Q: What is the starting design, and how does it sit on large ribosomal subunit protein uL14 from Mesomycoplasma hyopneumoniae?

Target: MLQELSRLNVADNTGAKIVGVIRNLGGSVKKTSNIGDIVVVSVKKAIPNGMLKEGQVVKALIVRSTYGLRRKNGTHIKFDDNAVVIIKEDGTPRGTRVFGPIAREIREKGYLKIASLAQEVL

Starting minibinder, 63 residues: AEETIDIIEDIIKTDTTRDTLRDLLYILITLKTTIRKTTTTTTTTRTILRRIDRLITRIDKIL

Computed backbone of the complex, before any changes:
């Protein structure tokens, strides 16, 4: 589970590399953030001339977690890092590419555009 | 800049912890400084800076 001050890698081509979580928007005050949750983040590291700059505040969708999740069939899936995809207000990706694998739960929650940009859905 | 300000306004309208408010204040002050250093003064820039100042004042009243 991710806390509000956690740092996350960025798994898209927006130019942001590392973001810090400001707030979880996952609906419930009691809920900690995990895969499939929307968070408000600030850009901590970015490439020059990218879409996003350091200090910018945007919304992001968590697509990988080292904590992982338990699936209905009893298996548990974990990823090697904690990563997000930067999104617009409507939940579509701001970038045009998604790097690395994403959890199948992203497609299941209805983030079809993000899932279509991913090279691998686990 | 405007997207950042919009999101911060929305966060402040909800129950927000003192630690989160301090983070937002730091972000706003840093953004203000960056805009003043890197842009010439225009009508759009003045409006953005006014919105930032308003938010800083509002957060200070809460803290």
């Amino acid at each position: 589970m991710l806390q509000e001050l956690s740092r996350l890698n960025v798994a898209d081509n927006t130019g942001a590399k590392i973001v810090g979580v400001i707030r979880n928007l996952g609906g419930s005050v009691k809920k900690t953030s995990n895969i499939g949750d929307i968070v408000v983040v600030s850009v901590k590291k970015a490439i020059p001339n990218g879409m996003l700059k350091e200090g910018q505040v945007v919304k992001a969708l968590i697509v990988r977690s080292t904590y992982g999740l338990r699936r209905k069939n009893g298996t548990h899936i974990k990823f090697d890092d904690n990563a997000v995809v930067i999104i617009k207000e409507d939940g579509t990706p701001r970038g045009t590419r998604v790097f690395g694998p994403i959890a199948r739960e992203i497609r299941e929650k209805g983030y079809l555009k993000i899932a279509s940009l991913a090279q691998e859905v686990l | 800049a405007e997207e950042t300000i919009d999101i911060i306004e929305d966060i402040i309208k909800t129950d927000t912890t003192r630690d989160t408010l301090r983070d937002l204040l730091y972000i706003l002050i840093t953004l203000k400084t960056t805009i003043r250093k890197t842009t010439t003064t225009t009508t759009t820039t003045r409006t953005i800076l006014r919105r930032i100042d308003r938010l800083i004042t509002r957060i200070d009243k809460i803290l």

A: Its first helix lies against the target's strands. Binder Thr4, Ile7 and Ile11 cover target Val40, Val57 and Val58, while binder Glu3 forms a salt bridge with target Arg94. The following loop hydrogen-bonds to target Arg23, and Ile27, in the binder's second helix, touches target Val57. All structures and outcomes here are computed predictions, not measurements.

Q: What happens with glutamine in place of binder Ile11 and valine in place of Thr16?

A: Both original residues hydrogen-bond to target Arg23, Ile11 through its backbone, and Ile11 also touches target Val40. Predicted binding is weaker. The variant has no reliable pose, so contacts cannot show which mutation is responsible. The starting design remains the template, the best so far.

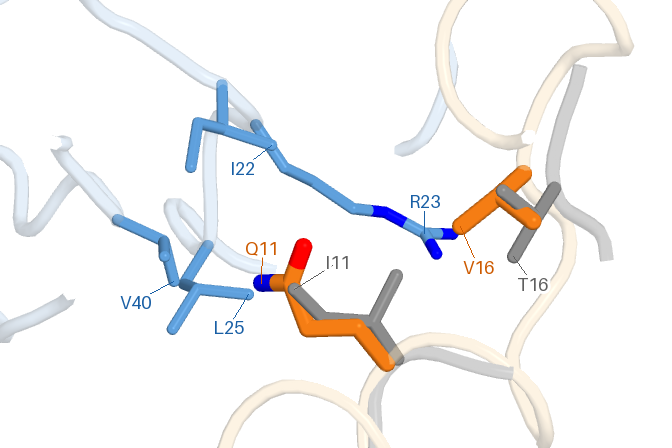
Glutamine and valine in place of Ile11 and Thr16, overlaid on the template's pose near target Arg23 and Val40, with old side chains gray, new ones orange and target residues blue. Here and below, any dashes link polar atoms that lie close in one sampled model; the discussion ignores those that don't recur across predictions.

Q: And serine in place of binder Thr4, with glutamate in place of Asp23?

A: Thr4 rests against target Val57 and hydrogen-bonds to its backbone; Asp23, in the second helix, has no lasting contact. The pair is predicted to boost binding greatly, and the variant becomes the template. Ser4 keeps both interactions, while Glu23 touches target Leu5 and forms a salt bridge with target Lys44. Binder Ile27 shifts from target Val57 to Ser42, and the binder's backbone bonds to target Arg23 disappear. Glutamate's longer reach may help, but neither mutation is tested alone.

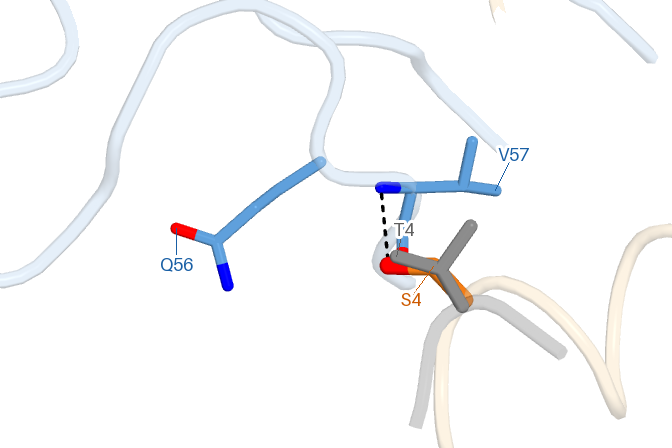
Serine in place of Thr4, beside target Gln56 and Val57.

Q: What about arginine in place of binder Leu24 and asparagine in place of Ile27?

A: Both second-helix residues lie against target Ile22, and Ile27 also meets target Ser42. Predicted affinity is far lower, and no dependable pose emerges. Polar side chains probably suit this hydrophobic patch poorly.

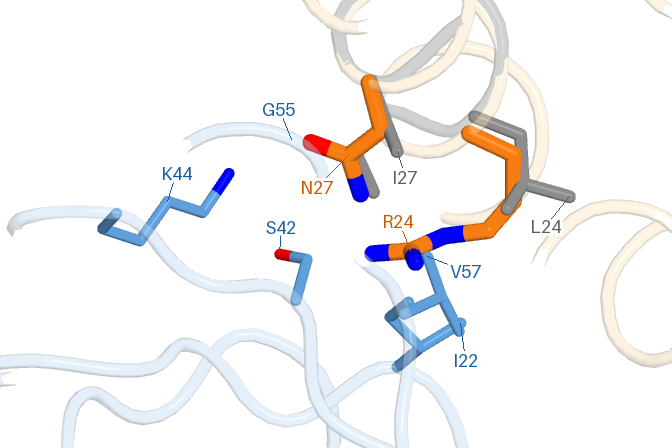
Arginine and asparagine in place of Leu24 and Ile27, overlaid on the template's pose near target Ile22 and Ser42.

Q: How does tryptophan in place of binder Ser4 fare?

A: Ser4 sits against target Val57, bonded to its backbone. This variant is much less likely to bind, by the model, and cannot be placed with confidence. The large ring presumably crowds the strand, besides removing serine's hydroxyl.

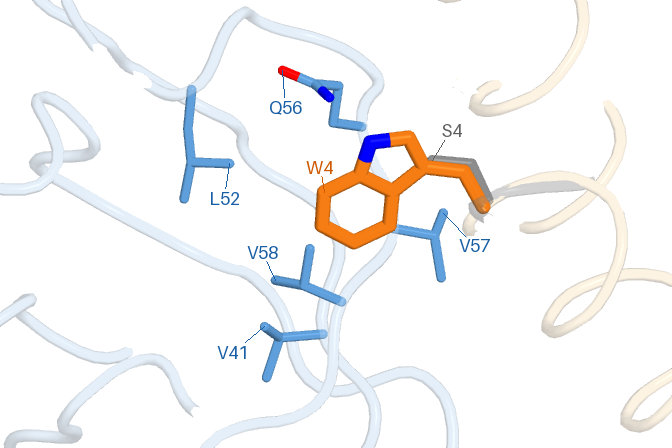
Tryptophan in place of Ser4, overlaid on the template's pose near target Gln56, Val57 and Val58.

Q: What comes of arginine in place of binder Asp6 and proline in place of Asp15?

A: Asp6, in the first helix, has no persistent partner, and Asp15, in the loop, only grazes target Arg23. Predicted binding is stronger, so both mutations carry forward. Arg6 likewise finds no stable partner, Pro15 still just brushes that arginine, and binder Glu3 now lies near the like-charged target Glu89. These contacts do not explain the gain.

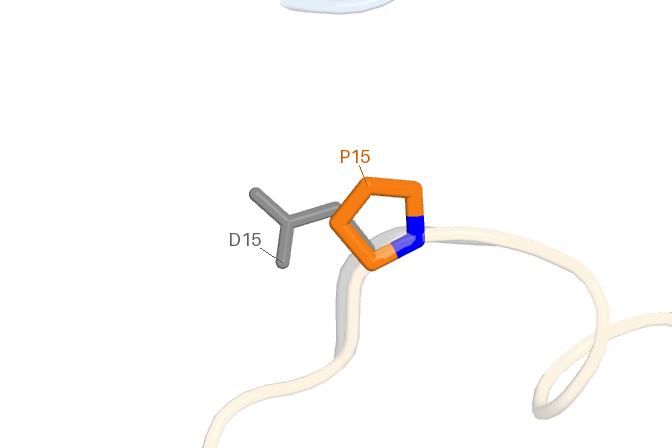
Proline in place of Asp15, with no target residue close enough to be drawn.

Q: What about valine in place of binder Thr16 and glutamate in place of Thr20?

A: Thr16 hydrogen-bonds to target Arg23, and Thr20, in the second helix, to target Glu4. Together the mutations are predicted to diminish binding. Glu20 forms a salt bridge with target Arg23, which Val16 hardly reaches. The bridge may not repay the loss of the threonines' bonds.

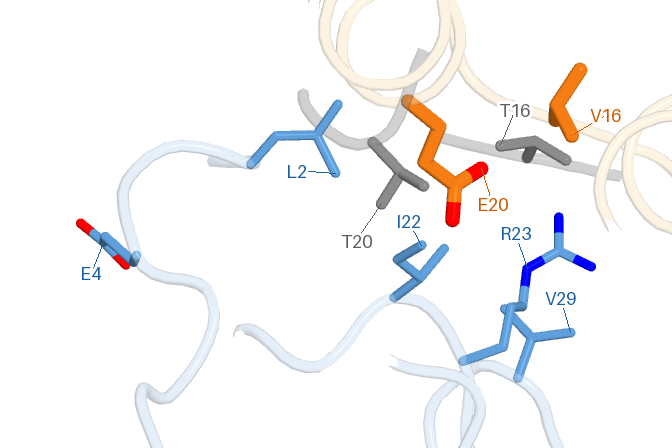
Valine and glutamate in place of Thr16 and Thr20, near target Glu4 and Arg23.

Q: And phenylalanine in place of binder Ser4, with aspartate in place of Tyr26?

A: Ser4 bonds to the backbone of target Val57, while Tyr26, in the second helix, skims target Lys44. Predicted binding is much weaker, with no trustworthy pose. Another bulky ring at position 4 is a plausible cause, though Asp26 may contribute.

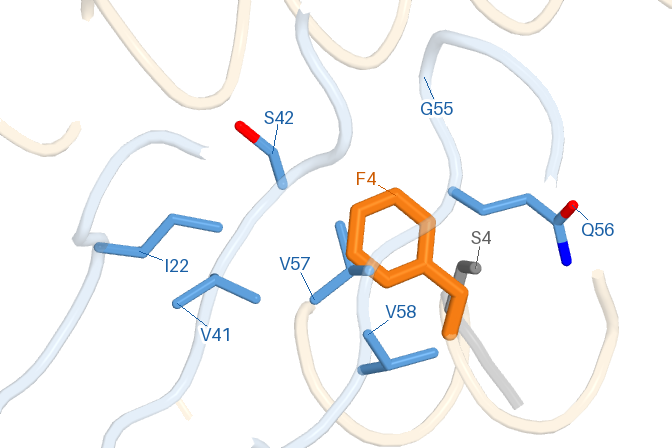
Phenylalanine in place of Ser4, overlaid on the template's pose near target Gln56 and Val57.

Q: Suppose tryptophan in place of binder Ser4 comes with glutamine in place of Thr16?

A: The original residues hydrogen-bond to target Val57 and Arg23, respectively. Predicted affinity is far lower, and the binder's placement is uncertain. Tryptophan alone has a similar effect, so glutamine evidently offers no rescue.

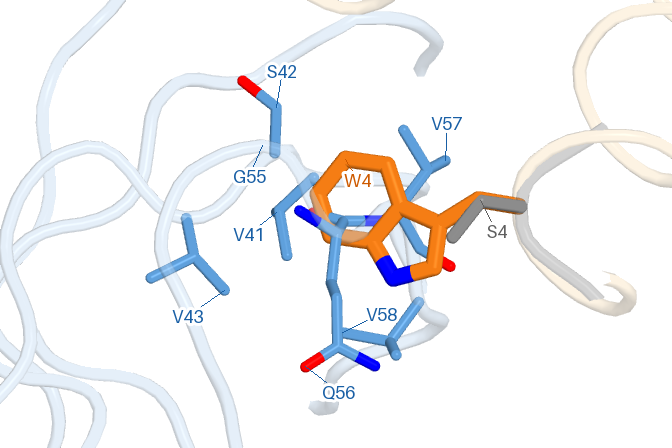
Tryptophan in place of Ser4, overlaid on the template's pose near target Ser42, Gln56 and Val57.

Q: What do arginine in place of binder Thr30 and tyrosine in place of Thr34 do?

A: In the second helix, Thr30 contacts target Glu54 and Gly55; Thr34 touches target Lys53 and hydrogen-bonds to the backbone of target Glu54. The mutations are predicted to diminish binding sharply. Arg30 only grazes that glutamate, Tyr34 has no lasting contact, and binder Leu31 loses target Gly55 and Gln56. Larger side chains may keep this stretch from lying close.

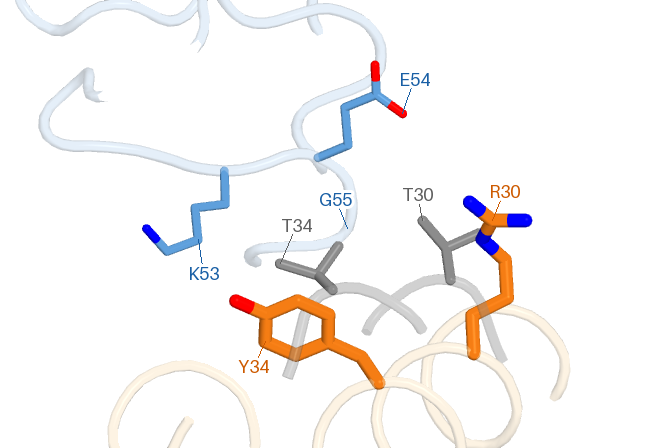
Arginine and tyrosine in place of Thr30 and Thr34, near target Lys53, Glu54 and Gly55.

Q: What about glutamate in place of binder Thr20 alone?

A: Thr20 hydrogen-bonds to target Glu4. Predicted binding is weaker. Glu20 again pairs with target Arg23, but binder Thr16 loses its bond to that arginine and binder Glu23 leaves target Leu5. The new bridge seems to cost more in existing interactions than it supplies.

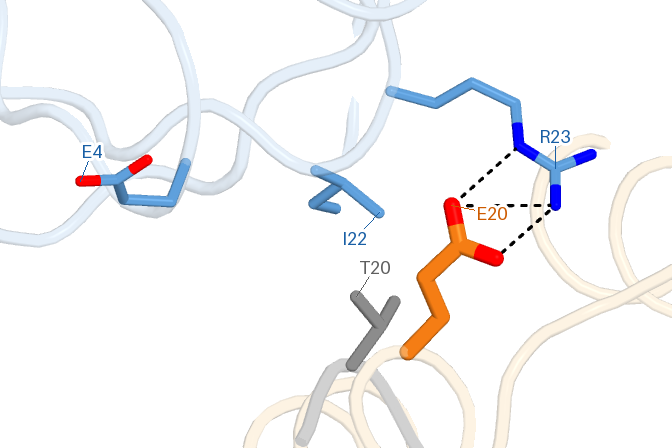
Glutamate in place of Thr20, near target Glu4, Ile22 and Arg23.

Q: And glutamate in place of binder Thr38?

A: Thr38, farther along the second helix, makes no consistent contact. Predicted affinity is essentially unchanged, and the template stays. Glu38 lies against target Lys53 and forms a salt bridge, perhaps worth little because water competes for both charges.

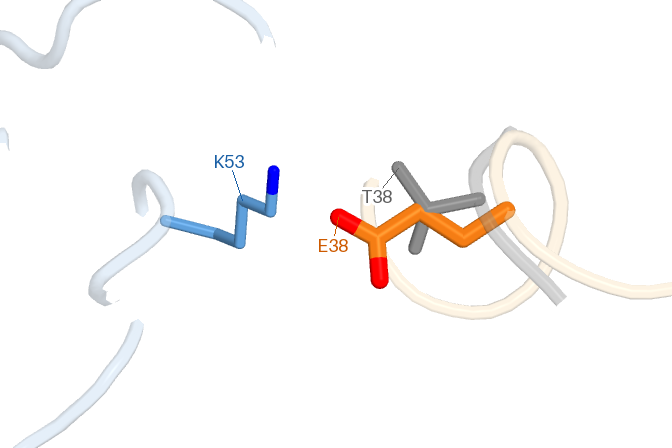
Glutamate in place of Thr38, beside target Lys53.

Q: How does alanine in place of binder Ser4 do?

A: Ser4 touches target Val57 and bonds to its backbone. By the model, the variant is far less likely to bind, and its pose is unresolved. Alanine is small, so crowding cannot explain every loss here; the hydroxyl shared by serine and threonine appears important.

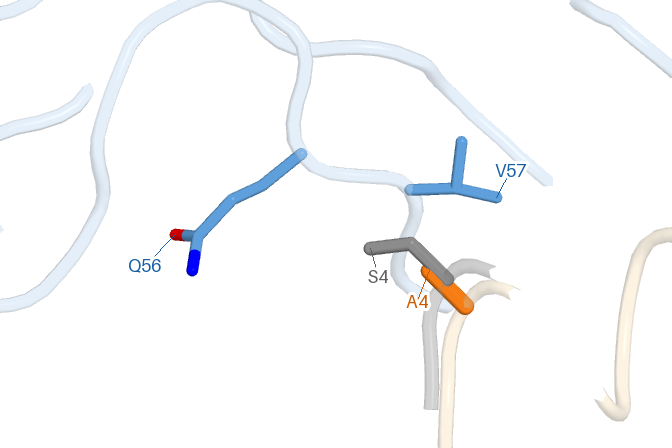
Alanine in place of Ser4, overlaid on the template's pose near target Gln56 and Val57.

Q: What happens with asparagine in place of binder Leu31?

A: Leu31, in the second helix, covers target Gly55 and Gln56. Predicted affinity is lower. Asn31 hydrogen-bonds to that glycine's backbone, but binder Ile27 loses target Ser42 and binder Thr30 loses target Glu54. Leucine's broad nonpolar surface probably seats the helix better.

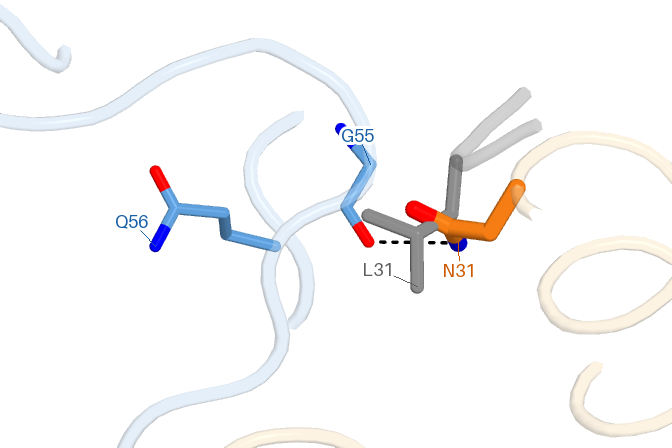
Asparagine in place of Leu31, beside target Gly55 and Gln56.

Q: And glutamine in place of binder Ile27?

A: Ile27 rests on target Ile22 and Ser42. This mutation is predicted to diminish binding greatly. Gln27 keeps only the serine contact, suggesting that hydrophobic contact with target Ile22 matters.

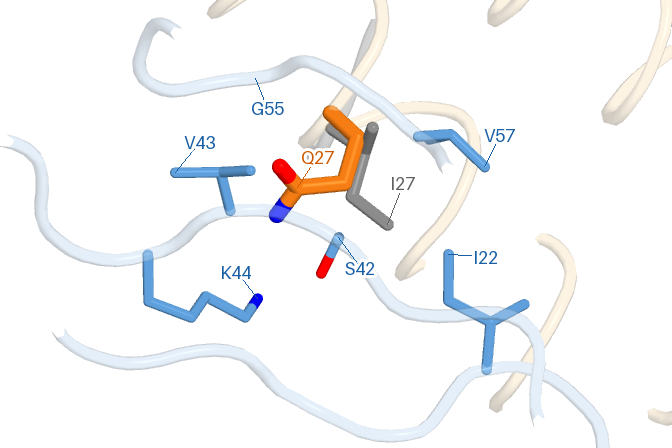
Glutamine in place of Ile27, near target Ile22 and Ser42.

Q: What about methionine in place of binder Leu24 and valine in place of Thr34?

A: Leu24 touches target Ile22; Thr34 meets target Lys53 and bonds to the backbone of target Glu54. Predicted binding is weaker. Met24 preserves its contact, but Val34 merely brushes the glutamate, and binder Leu31 loses target Gln56. Valine resembles threonine without the hydroxyl, so the missing bond is a likely cause, although methionine cannot be excluded.

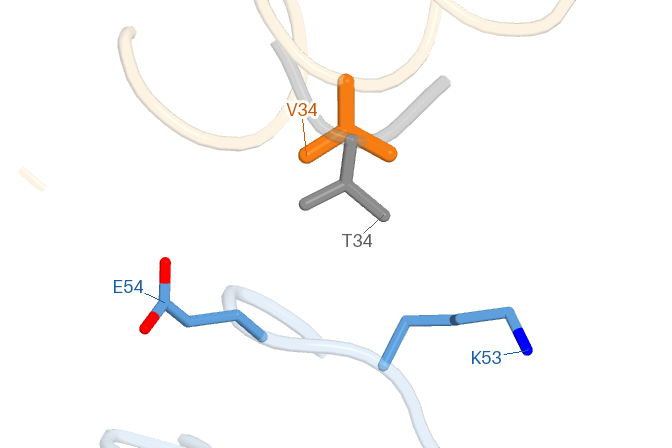
Valine in place of Thr34, beside target Lys53 and Glu54.

Q: What comes of aspartate in place of binder Glu3 and valine in place of Leu31?

A: Glu3 pairs with target Arg94 near target Glu89, and Leu31 covers target Gly55 and Gln56. Predicted affinity is much lower. Asp3 scarcely reaches the arginine, Val31 scarcely reaches the glycine, and binder Ile27 shifts from target Ile22 to Val57. Both replacements may be too short, but their effects cannot be separated.

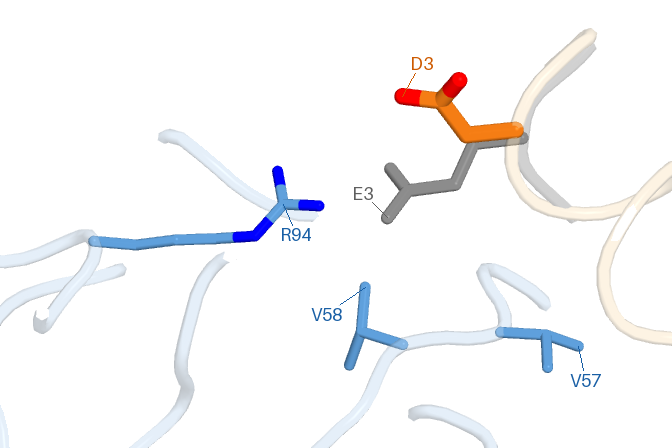
Aspartate in place of Glu3, near target Val57, Val58 and Arg94.

Q: And leucine in place of binder Ile7?

A: Ile7, in the first helix, contacts target Val40 and Val57. Leucine is predicted to boost binding and is kept. It retains both contacts and adds target Val58 and Lys59. Binder Arg6 gains a salt bridge with target Glu89, and binder Ile11 reaches target Ile22 and Arg23. Branching farther from the backbone may let leucine fit these strands more snugly.

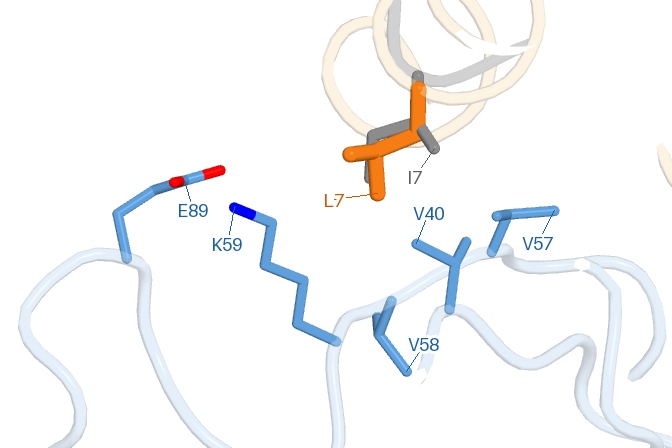
Leucine in place of Ile7, near target Val40, Val57, Val58 and Lys59.

Q: Which design is best overall?

A: The one carrying Ser4, Arg6, Leu7, Pro15 and Glu23. Its predicted binding is far stronger than the starting design's, and its interface is modelled with confidence.

Final sequence: AEESIRLIEDIIKTPTTRDTLRELLYILITLKTTIRKTTTTTTTTRTILRRIDRLITRIDKIL

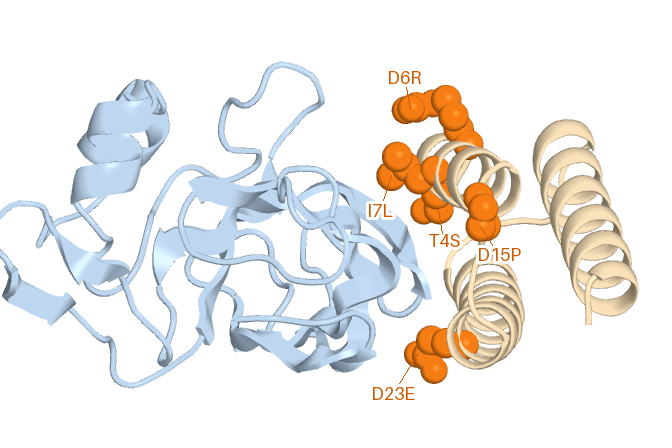
The whole final complex, with the target pale blue, the binder pale orange and side chains that differ from the start as orange spheres.

Q: What does this target want from a binder?

A: The predictions favor aliphatic side chains across its strands: binder Leu7, Ile8 and Ile11 over the patch around target Val40 and Val57, binder Leu24 and Ile27 on target Ile22, and binder Leu31 over target Gly55 and Gln56.

Around that core they favor small hydroxyl residues, most clearly binder Ser4 at the backbone of target Val57. Threonine also appears to suit binder positions 16, 20 and 34, facing target Arg23, Glu4 and Glu54, though only position 20 is tested alone. Binder Glu3, Arg6 and Glu23 supply salt bridges to target Arg94, Glu89 and Lys44.

They disfavor bulk or a missing hydroxyl at binder position 4, polar amides at 27 and 31, and probably large residues at 30 and 34 together. An extra salt bridge is no assurance of higher predicted affinity, especially when it displaces existing hydrogen bonds.